The target was an AlpA family transcriptional regulator from Micromonospora.

Target sequence: MCKGVKPYRQFVELLGLDEIRDLLGGISKQRATIIVGRKGFPDPVVTLKMGRVWDGAAVRAWIADHRPAPADED

Starting antibody Fv, numbered sequentially along each chain: VH: EVQLVQSGAEVKKPGESLNISCKASGYNITDDYIAWVRQLPGKGLEWMGIIYPGDSDARYSPSFQGQVTISADKSISTAYLQWRSLKASDSAVYYCARETRINLAFDLWGRGTLVTVSS VL: QSVLTQPPSVSGAPGQRVTISCAGSSSNIGADSDVYWYQQLPGTAPKLLIYGNNKRASGVPDRFSGSKSGTSASLAITGLQAEDEADYYCQSKGISGGNPNVFGTGTKVTVL

Here is the predicted structure of the unmutated complex.
């Protein structure tokens, strides 16, 4: 089980819209769609038949930069 | 401390131009979008349009497309609502409001600018 | 054009519960658009009460609550107080049509 297989942390994290919804607290599909379409949100790395795909590190950085402070989240 | 400061009340005649302003204070205007909302006397709220001040990309409600111009100058933290030629029916209170990036809420409003257009 | 319909007025005595309906359509609330609520005290700018259907803005008392079901949304005010006398507007925010921000027709709450 532990024989030299490198952890998946070395792979690029990829997110679809539903994964972004989860990161933002389980928000509606319409709100997520608006957020990802606004200026300054990271561009998708690819668009597949099943939907757009984003780089996870870029999305997480964007969320950290734009998430309200915890006292403001209420 | 965080506020949107709107320019003062205006009394104008039909056919005159007008530019009213909305200055962001206590935060970076390029962090969020700025929307304009009209309230006709005794009536409800009407969304006019929205701008991203970072690149001045503006979008308009279909009811207001071609009727007004929304612009911004990020170097002075200010958004604008402009008329080329005012009509009496433009008499209203005009609010600017900040739209947040994640909640998409109008969480911060200016106090409004009363515009009166009469002969 | 596309509107969210609210009753023109509702009233209640102090301490009572009032509800304000916000009737939308299959193209906005029924398509899972988020609903927001704003309070406008007489002579003042609107103030955010509820965002994301049911989340209270900072500083808003817990006697205000929002809900959404089907094509409609509702704002409930429990323990009605004199300072709650104001106009209330729902708002749908979505991607349909050319107008992503639709305000309701407004409801005047009167405290008897």
């Amino acid at each position: 089980m532990c024989k030299g297989v490198k952890p998946y942390r070395q792979f690029v994290e990829l997110l679809g819209l539903d994964e972004i919804r989860d990161l933002l607290g389980g928000i509606s599909k319409q709100r997520a769609t608006i957020i990802v379409g606004r200026k300054g949100f990271p561009d998708p790395v690819v668009t597949l038949k099943m939907g757009r795909v984003w780089d996870g590190a870029a999305v997480r950085a964007w969320i950290a930069d734009h998430r309200p402070a915890p006292a403001d989240e209420d | 401390e965080v506020q949107l400061v709107q320019s003062g009340a205006e009394v104008k005649k039909p056919g005159e131009s007008l530019n009213i302003s909305c200055k962001a204070s206590g935060y970076n205007i390029t962090d969020d979008y700025i929307a304009w909302v009209r309230q006709l006397p005794g009536k409800g709220l009407e969304w006019m349009g929205i701008i991203y001040p970072g690149d001045s990309d503006a979008r308009y409600s279909p009811s207001f497309q071609g009727q007004v111009t929304i612009s911004a100058d990020k170097s002075i933290s200010t958004a604008y609502l402009q008329w080329r030629s005012l009509k009496a029916s433009d008499s209203a209170v005009y609010y600017c409001a900040r739209e947040t990036r994640i909640n998409l809420a109008f969480d911060l409003w200016g106090r409004g600018t009363l515009v009166t257009v009469s002969s | 054009q596309s509107v969210l319909t609210q009753p023109p007025s509702v009233s209640g005595a102090p301490g009572q519960r009032v509800t304000i309906s916000c009737a939308g359509s299959s193209s906005n609330i029924g398509a899972d658009s988020d609903v927001y609520w704003y309070q406008q005290l007489p002579g003042t700018a609107p103030k955010l009460l509820i965002y994301g259907n049911n989340k209270r803005a900072s500083g808003v008392p817990d006697r205000f609550s929002g809900s959404k079901s089907g094509t409609s949304a509702s704002l409930a005010i429990t323990g009605l107080q004199a300072e709650d006398e104001a106009d209330y507007y729902c708002q749908s925010k979505g991607i349909s049509g050319g107008n992503p921000n639709v305000f309701g027709t407004g409801t005047k709450v009167t405290v008897l």

All structures and binding effects described here came from computation, not from measurement.

The first variant, heavy-chain R101G/N103T with light-chain K93H, was predicted to impair binding. Heavy-chain R101 had hydrogen-bonded to the backbone of target K39 and lain against target W62 and H66, whereas glycine only grazed the surface. Heavy-chain T103, like the asparagine before it, stayed marginal, and light-chain H93 settled against target I34. Neighbours in the heavy-chain loop gained contacts with target R31 and R38, while light-chain A31 lost its backbone hydrogen bond to target Q30. Removing the arginine was a plausible cause, although three simultaneous replacements left the blame uncertain.

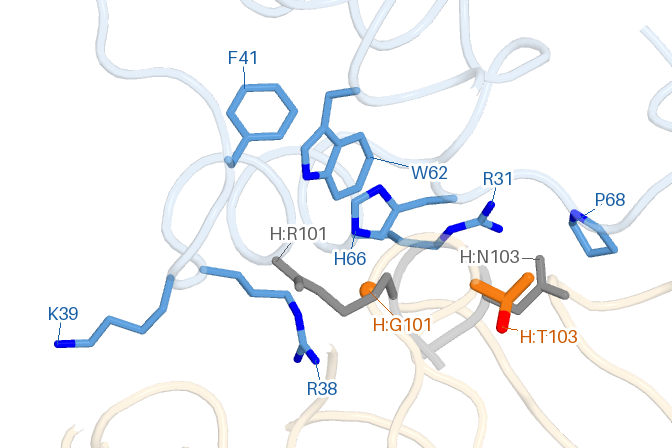
Heavy-chain R101G/N103T near target R31, R38, K39, W62 and H66, with old side chains in gray, new ones in orange and target residues in blue. In every panel, a dashed line is a polar contact in that particular model; only those that persist from model to model count as bonds in the text.

With light-chain N99H, computed binding went down sharply from that of the starting design, still the incumbent. The asparagine, in CDR-L3, had made no lasting contact with the target, and the variant could not be placed reliably, so the contacts offered no explanation.

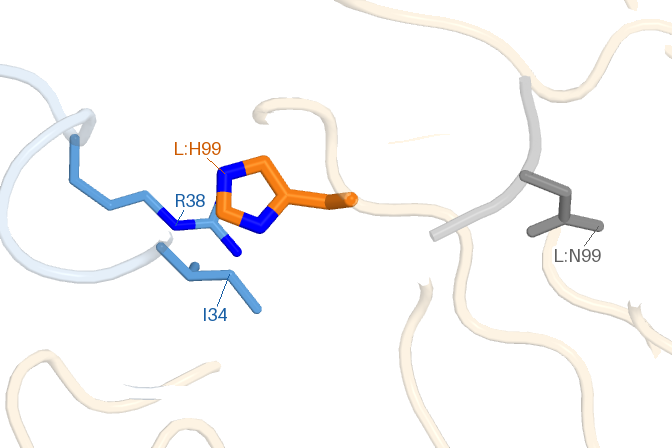
Light-chain N99H laid onto the incumbent's pose, with target I34 and R38.

Light-chain I95T was expected to reduce affinity greatly. The isoleucine had rested against target Q30 and T33, with its backbone hydrogen-bonded to Q30, and no dependable binding mode emerged for the variant. Threonine is also branched but is smaller and more polar, so it may have offered too little nonpolar surface.

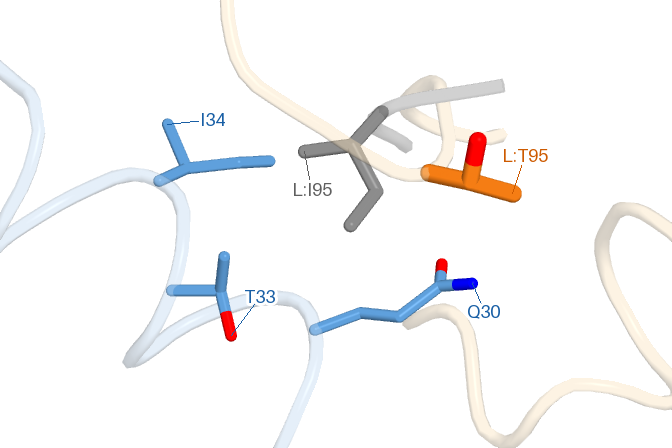
Light-chain I95T beside target Q30, T33 and I34.

Heavy-chain Y33P came out far behind in the prediction. This CDR-H1 tyrosine had lain along target R38 and K39 and hydrogen-bonded to the K39 backbone. Proline lacks both the aromatic face and the hydroxyl, and it constrains the main chain, any of which could explain why the modelled complex became uncertain.

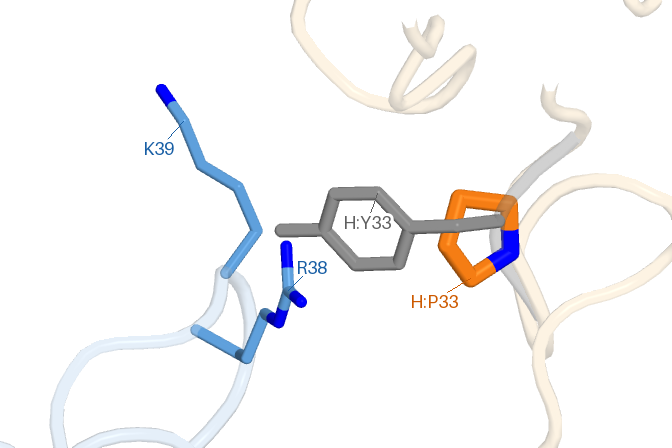
Heavy-chain Y33P superimposed on the incumbent's pose, with target R38 and K39.

The replacement G94I in the light chain was predicted to be severely damaging. The glycine had only brushed target Q30 and I34, and with isoleucine the antibody found no convincing position. A bulky, branched residue may have crowded this spot or disfavoured a loop shape that glycine allowed.

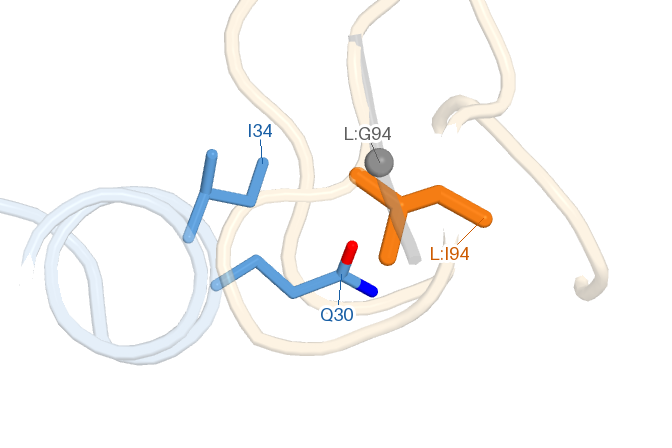
Light-chain G94I laid onto the incumbent's pose, near target Q30 and I34.

Heavy-chain Y33Q sent computed binding steeply down. Glutamine can form hydrogen bonds, yet it yielded no trustworthy complex. Polarity alone apparently could not stand in for the reach of tyrosine and the broad ring it had laid against target R38 and K39.

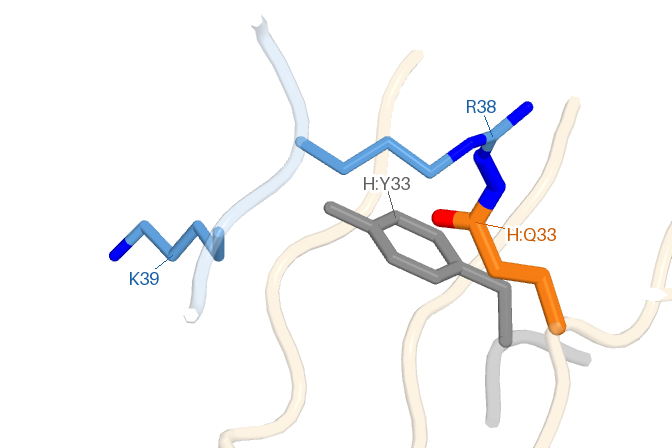
Heavy-chain Y33Q beside target R38 and K39.

Combining heavy-chain R101G with light-chain I29L/N99H was predicted to impair binding severely. Neither light-chain position had been in steady contact with the target, while the glycine again removed the side chain that had engaged target K39, W62 and H66. The new arrangement was unresolved. Because light-chain N99H alone had been very costly in this background, little could be learned about I29L.

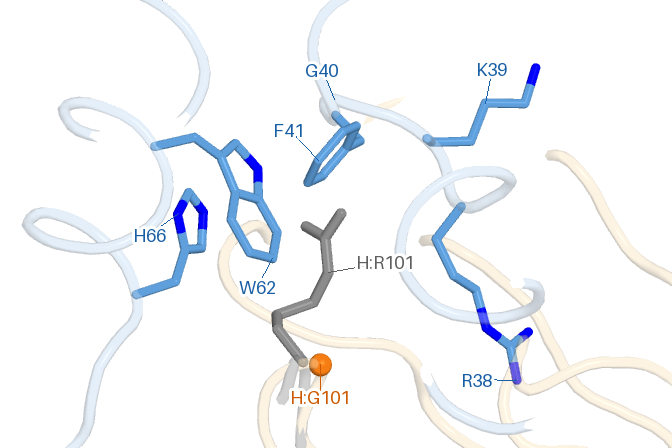
Heavy-chain R101G superimposed on the incumbent's pose, with target R38, K39, W62 and H66.

For heavy-chain D55N, a large fall in affinity was expected. The aspartate had leaned against target K39 and, like heavy-chain D57, formed a salt bridge with it. Asparagine has nearly the same shape but is neutral, so the failure to obtain a reliable complex suggested that the negative charge mattered.

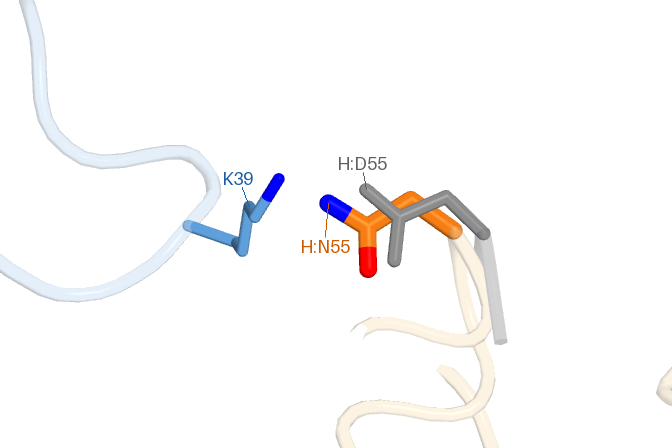
Heavy-chain D55N laid onto the incumbent's pose, beside target K39.

Light-chain D34Y fell well behind the incumbent in the prediction. The aspartate had hydrogen-bonded to target S28 and sat against target R31 in a salt bridge. The variant's placement was doubtful, probably because tyrosine gave up the charge pairing and demanded much more room.

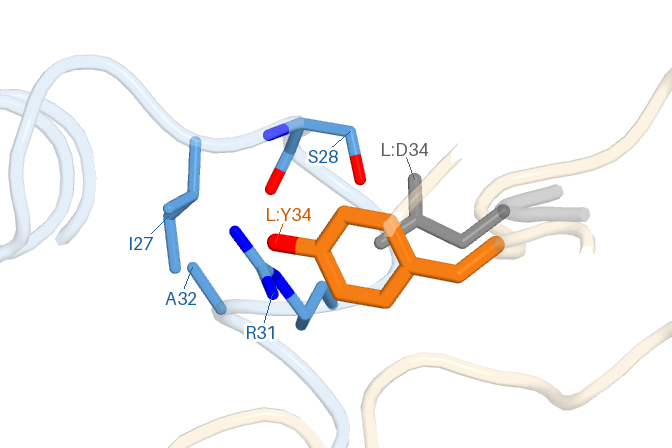
Light-chain D34Y superimposed on the incumbent's pose, near target S28 and R31.

Heavy-chain Y33L was predicted to be highly damaging. Leucine offered target R38 and K39 a nonpolar surface but no ring or hydroxyl, and no well-defined complex resulted. Taken with proline and glutamine, it suggested that this site favoured the tyrosine's combination of flat packing and a hydrogen bond to the target backbone.

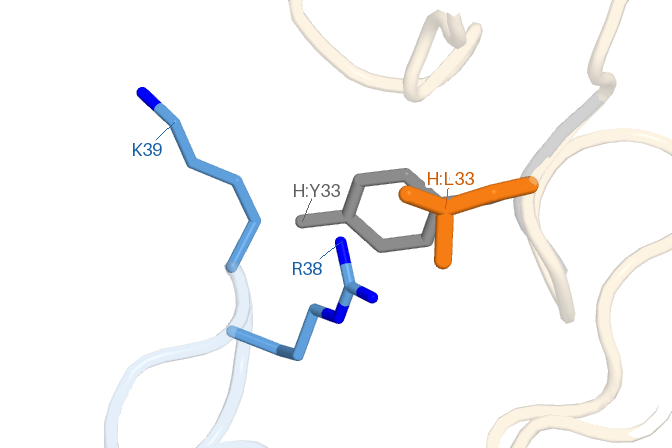
Heavy-chain Y33L laid onto the incumbent's pose, with target R38 and K39.

Heavy-chain T100D together with light-chain S33Y/K93H was predicted to improve binding, and this variant became the incumbent. The original light-chain serine and lysine had scarcely reached the target. Now light-chain Y33 lay against target Q30 and I34, and light-chain H93 also met I34. Heavy-chain position 100 had no persistent contact before or after. The antibody shifted on the target: heavy-chain R101 moved its hydrogen bond from the backbone of target K39 to that of W62, and heavy-chain D55 lost its packing against K39. Covering the nonpolar I34 with two rings was a likely benefit, but no single replacement could be credited.

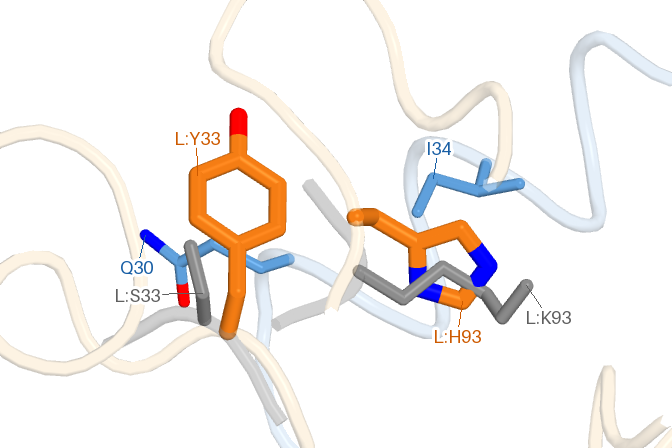
Light-chain S33Y/K93H beside target Q30 and I34.

When heavy-chain N103T was added, computed binding went up again, and the replacement was carried forward. Asparagine had lightly touched target R31, and threonine did no more than skim R31 and P70. Such faint contacts did not explain the gain, though the branched side chain may have steadied CDR-H3. The same replacement had been part of the first variant, a reminder that a group's outcome need not apply to each member.

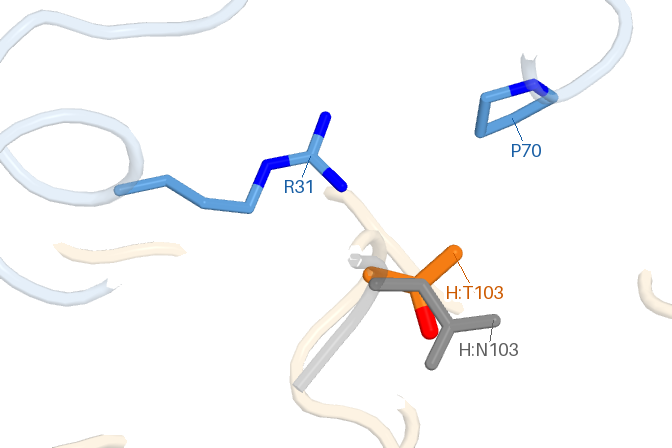
Heavy-chain N103T near target R31 and P70.

Heavy-chain D100W/I102Q/T103W was expected to reduce affinity substantially. In the incumbent, heavy-chain D100 by now formed a hydrogen bond with target H66 and a salt bridge with R67; tryptophan exchanged these for packing along target R67 to P70. Heavy-chain Q102 kept the isoleucine's contacts with target L24, W62 and R31 but lost H66. Heavy-chain W103 spread over target I27, R31 and A69, and heavy-chain R101 lost its hydrogen bond to the target W62 backbone. The added bulk seemingly could not repay the lost polar bonds and the introduction of an amide into a hydrophobic patch, although these effects were not separated.

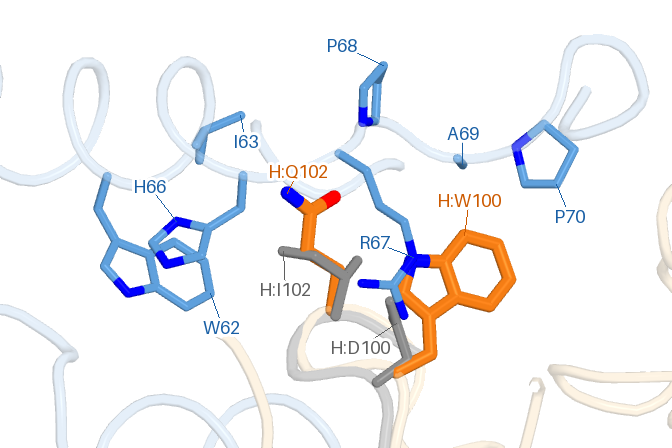
Heavy-chain D100W/I102Q with target W62, H66, R67 and P70.

The prediction put heavy-chain R101L/L104I with light-chain N99M far behind the incumbent. Heavy-chain L101 still met target W62 and H66 and also reached R38, but it could not supply the arginine's hydrogen bond. Heavy-chain I104 touched target R31, I34 and I35 as leucine had, and light-chain M99 stayed out of regular contact. Elsewhere, heavy-chain D55 regained its packing against target K39, and light-chain Y51 hydrogen-bonded to the backbone of target A71. However, heavy-chain D100 and I102 lost their hydrogen bonds to target H66 and R31, respectively, and light-chain Y33 left target I34. These scattered losses may together have accounted for the result.

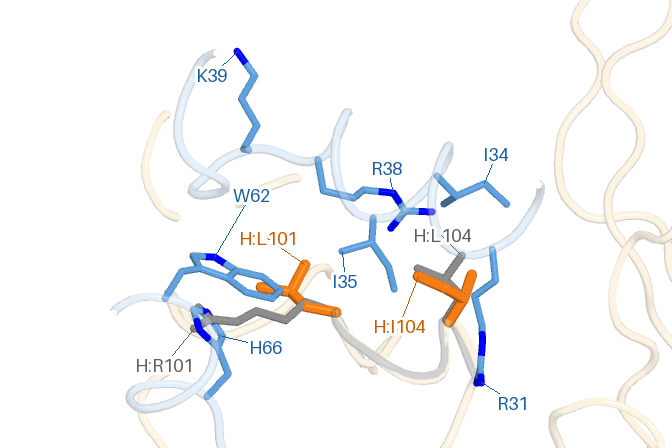
Heavy-chain R101L/L104I among target R31, I34, I35, R38, W62 and H66.

Light-chain N99H, made this time on the current incumbent, was predicted to be tolerated, with essentially no change, and was not retained. Neither asparagine nor histidine engaged the target consistently. Its earlier cost therefore seemed to depend on the surrounding design, perhaps because the starting interface was more easily unsettled.

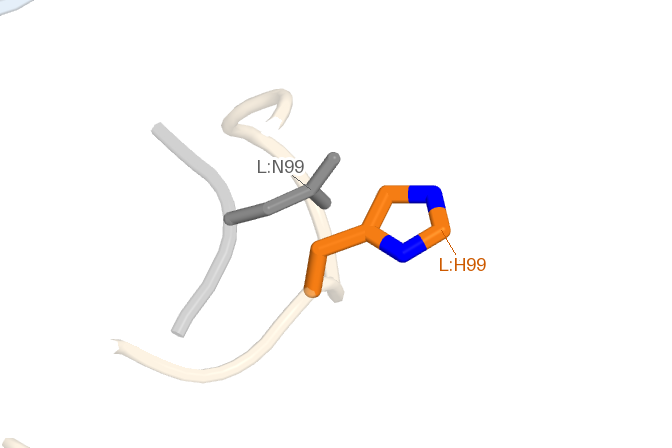
Light-chain N99H, with no target residue near enough to be drawn.

The best design overall carried heavy-chain T100D/N103T and light-chain S33Y/K93H. It came out far ahead of the starting design in the prediction, and its interface was modelled with confidence.

Final sequence: VH: EVQLVQSGAEVKKPGESLNISCKASGYNITDDYIAWVRQLPGKGLEWMGIIYPGDSDARYSPSFQGQVTISADKSISTAYLQWRSLKASDSAVYYCAREDRITLAFDLWGRGTLVTVSS VL: QSVLTQPPSVSGAPGQRVTISCAGSSSNIGADYDVYWYQQLPGTAPKLLIYGNNKRASGVPDRFSGSKSGTSASLAITGLQAEDEADYYCQSHGISGGNPNVFGTGTKVTVL

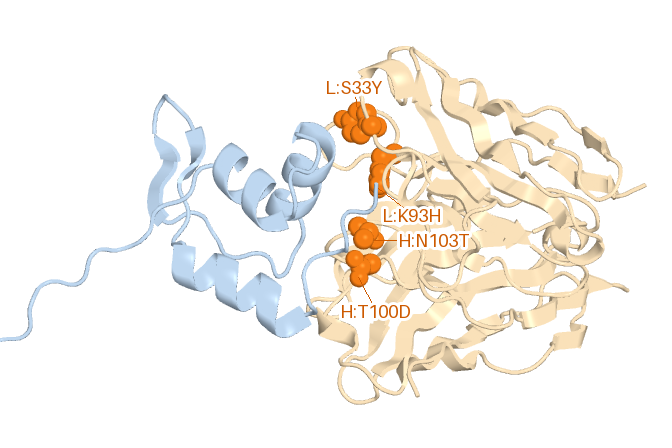
The whole final complex, with the target in pale blue, the binder in pale orange and side chains that differ from the start as orange spheres.

The predictions favoured a binder that met this target's basic residues with carboxylates: heavy-chain D55 and D57 at target K39, heavy-chain E99 at R38, heavy-chain D100 at R67, and light-chain D34 at R31. Of these, only D55 and D34 were tested singly. The charge match remained imperfect, since heavy-chain D31, R59 and R98 lay near the like charges of target D65, R38 and R67, respectively.

They also favoured tyrosine at heavy-chain position 33, against target R38 and K39. Around target W62 and H66, the preferred arrangement paired a hydrogen-bonding arginine at heavy-chain 101 with a nonpolar isoleucine at 102, followed by a compact threonine at 103. Target I34 was best covered by heavy-chain L104 together with rings at light-chain 33 and 93. The changes to avoid, on these predictions, were neutralising the salt bridges, replacing heavy-chain Y33, adding bulk at light-chain G94, making light-chain I95 smaller and more polar, and trading the hydrogen bonds of CDR-H3 for hydrophobic contact alone.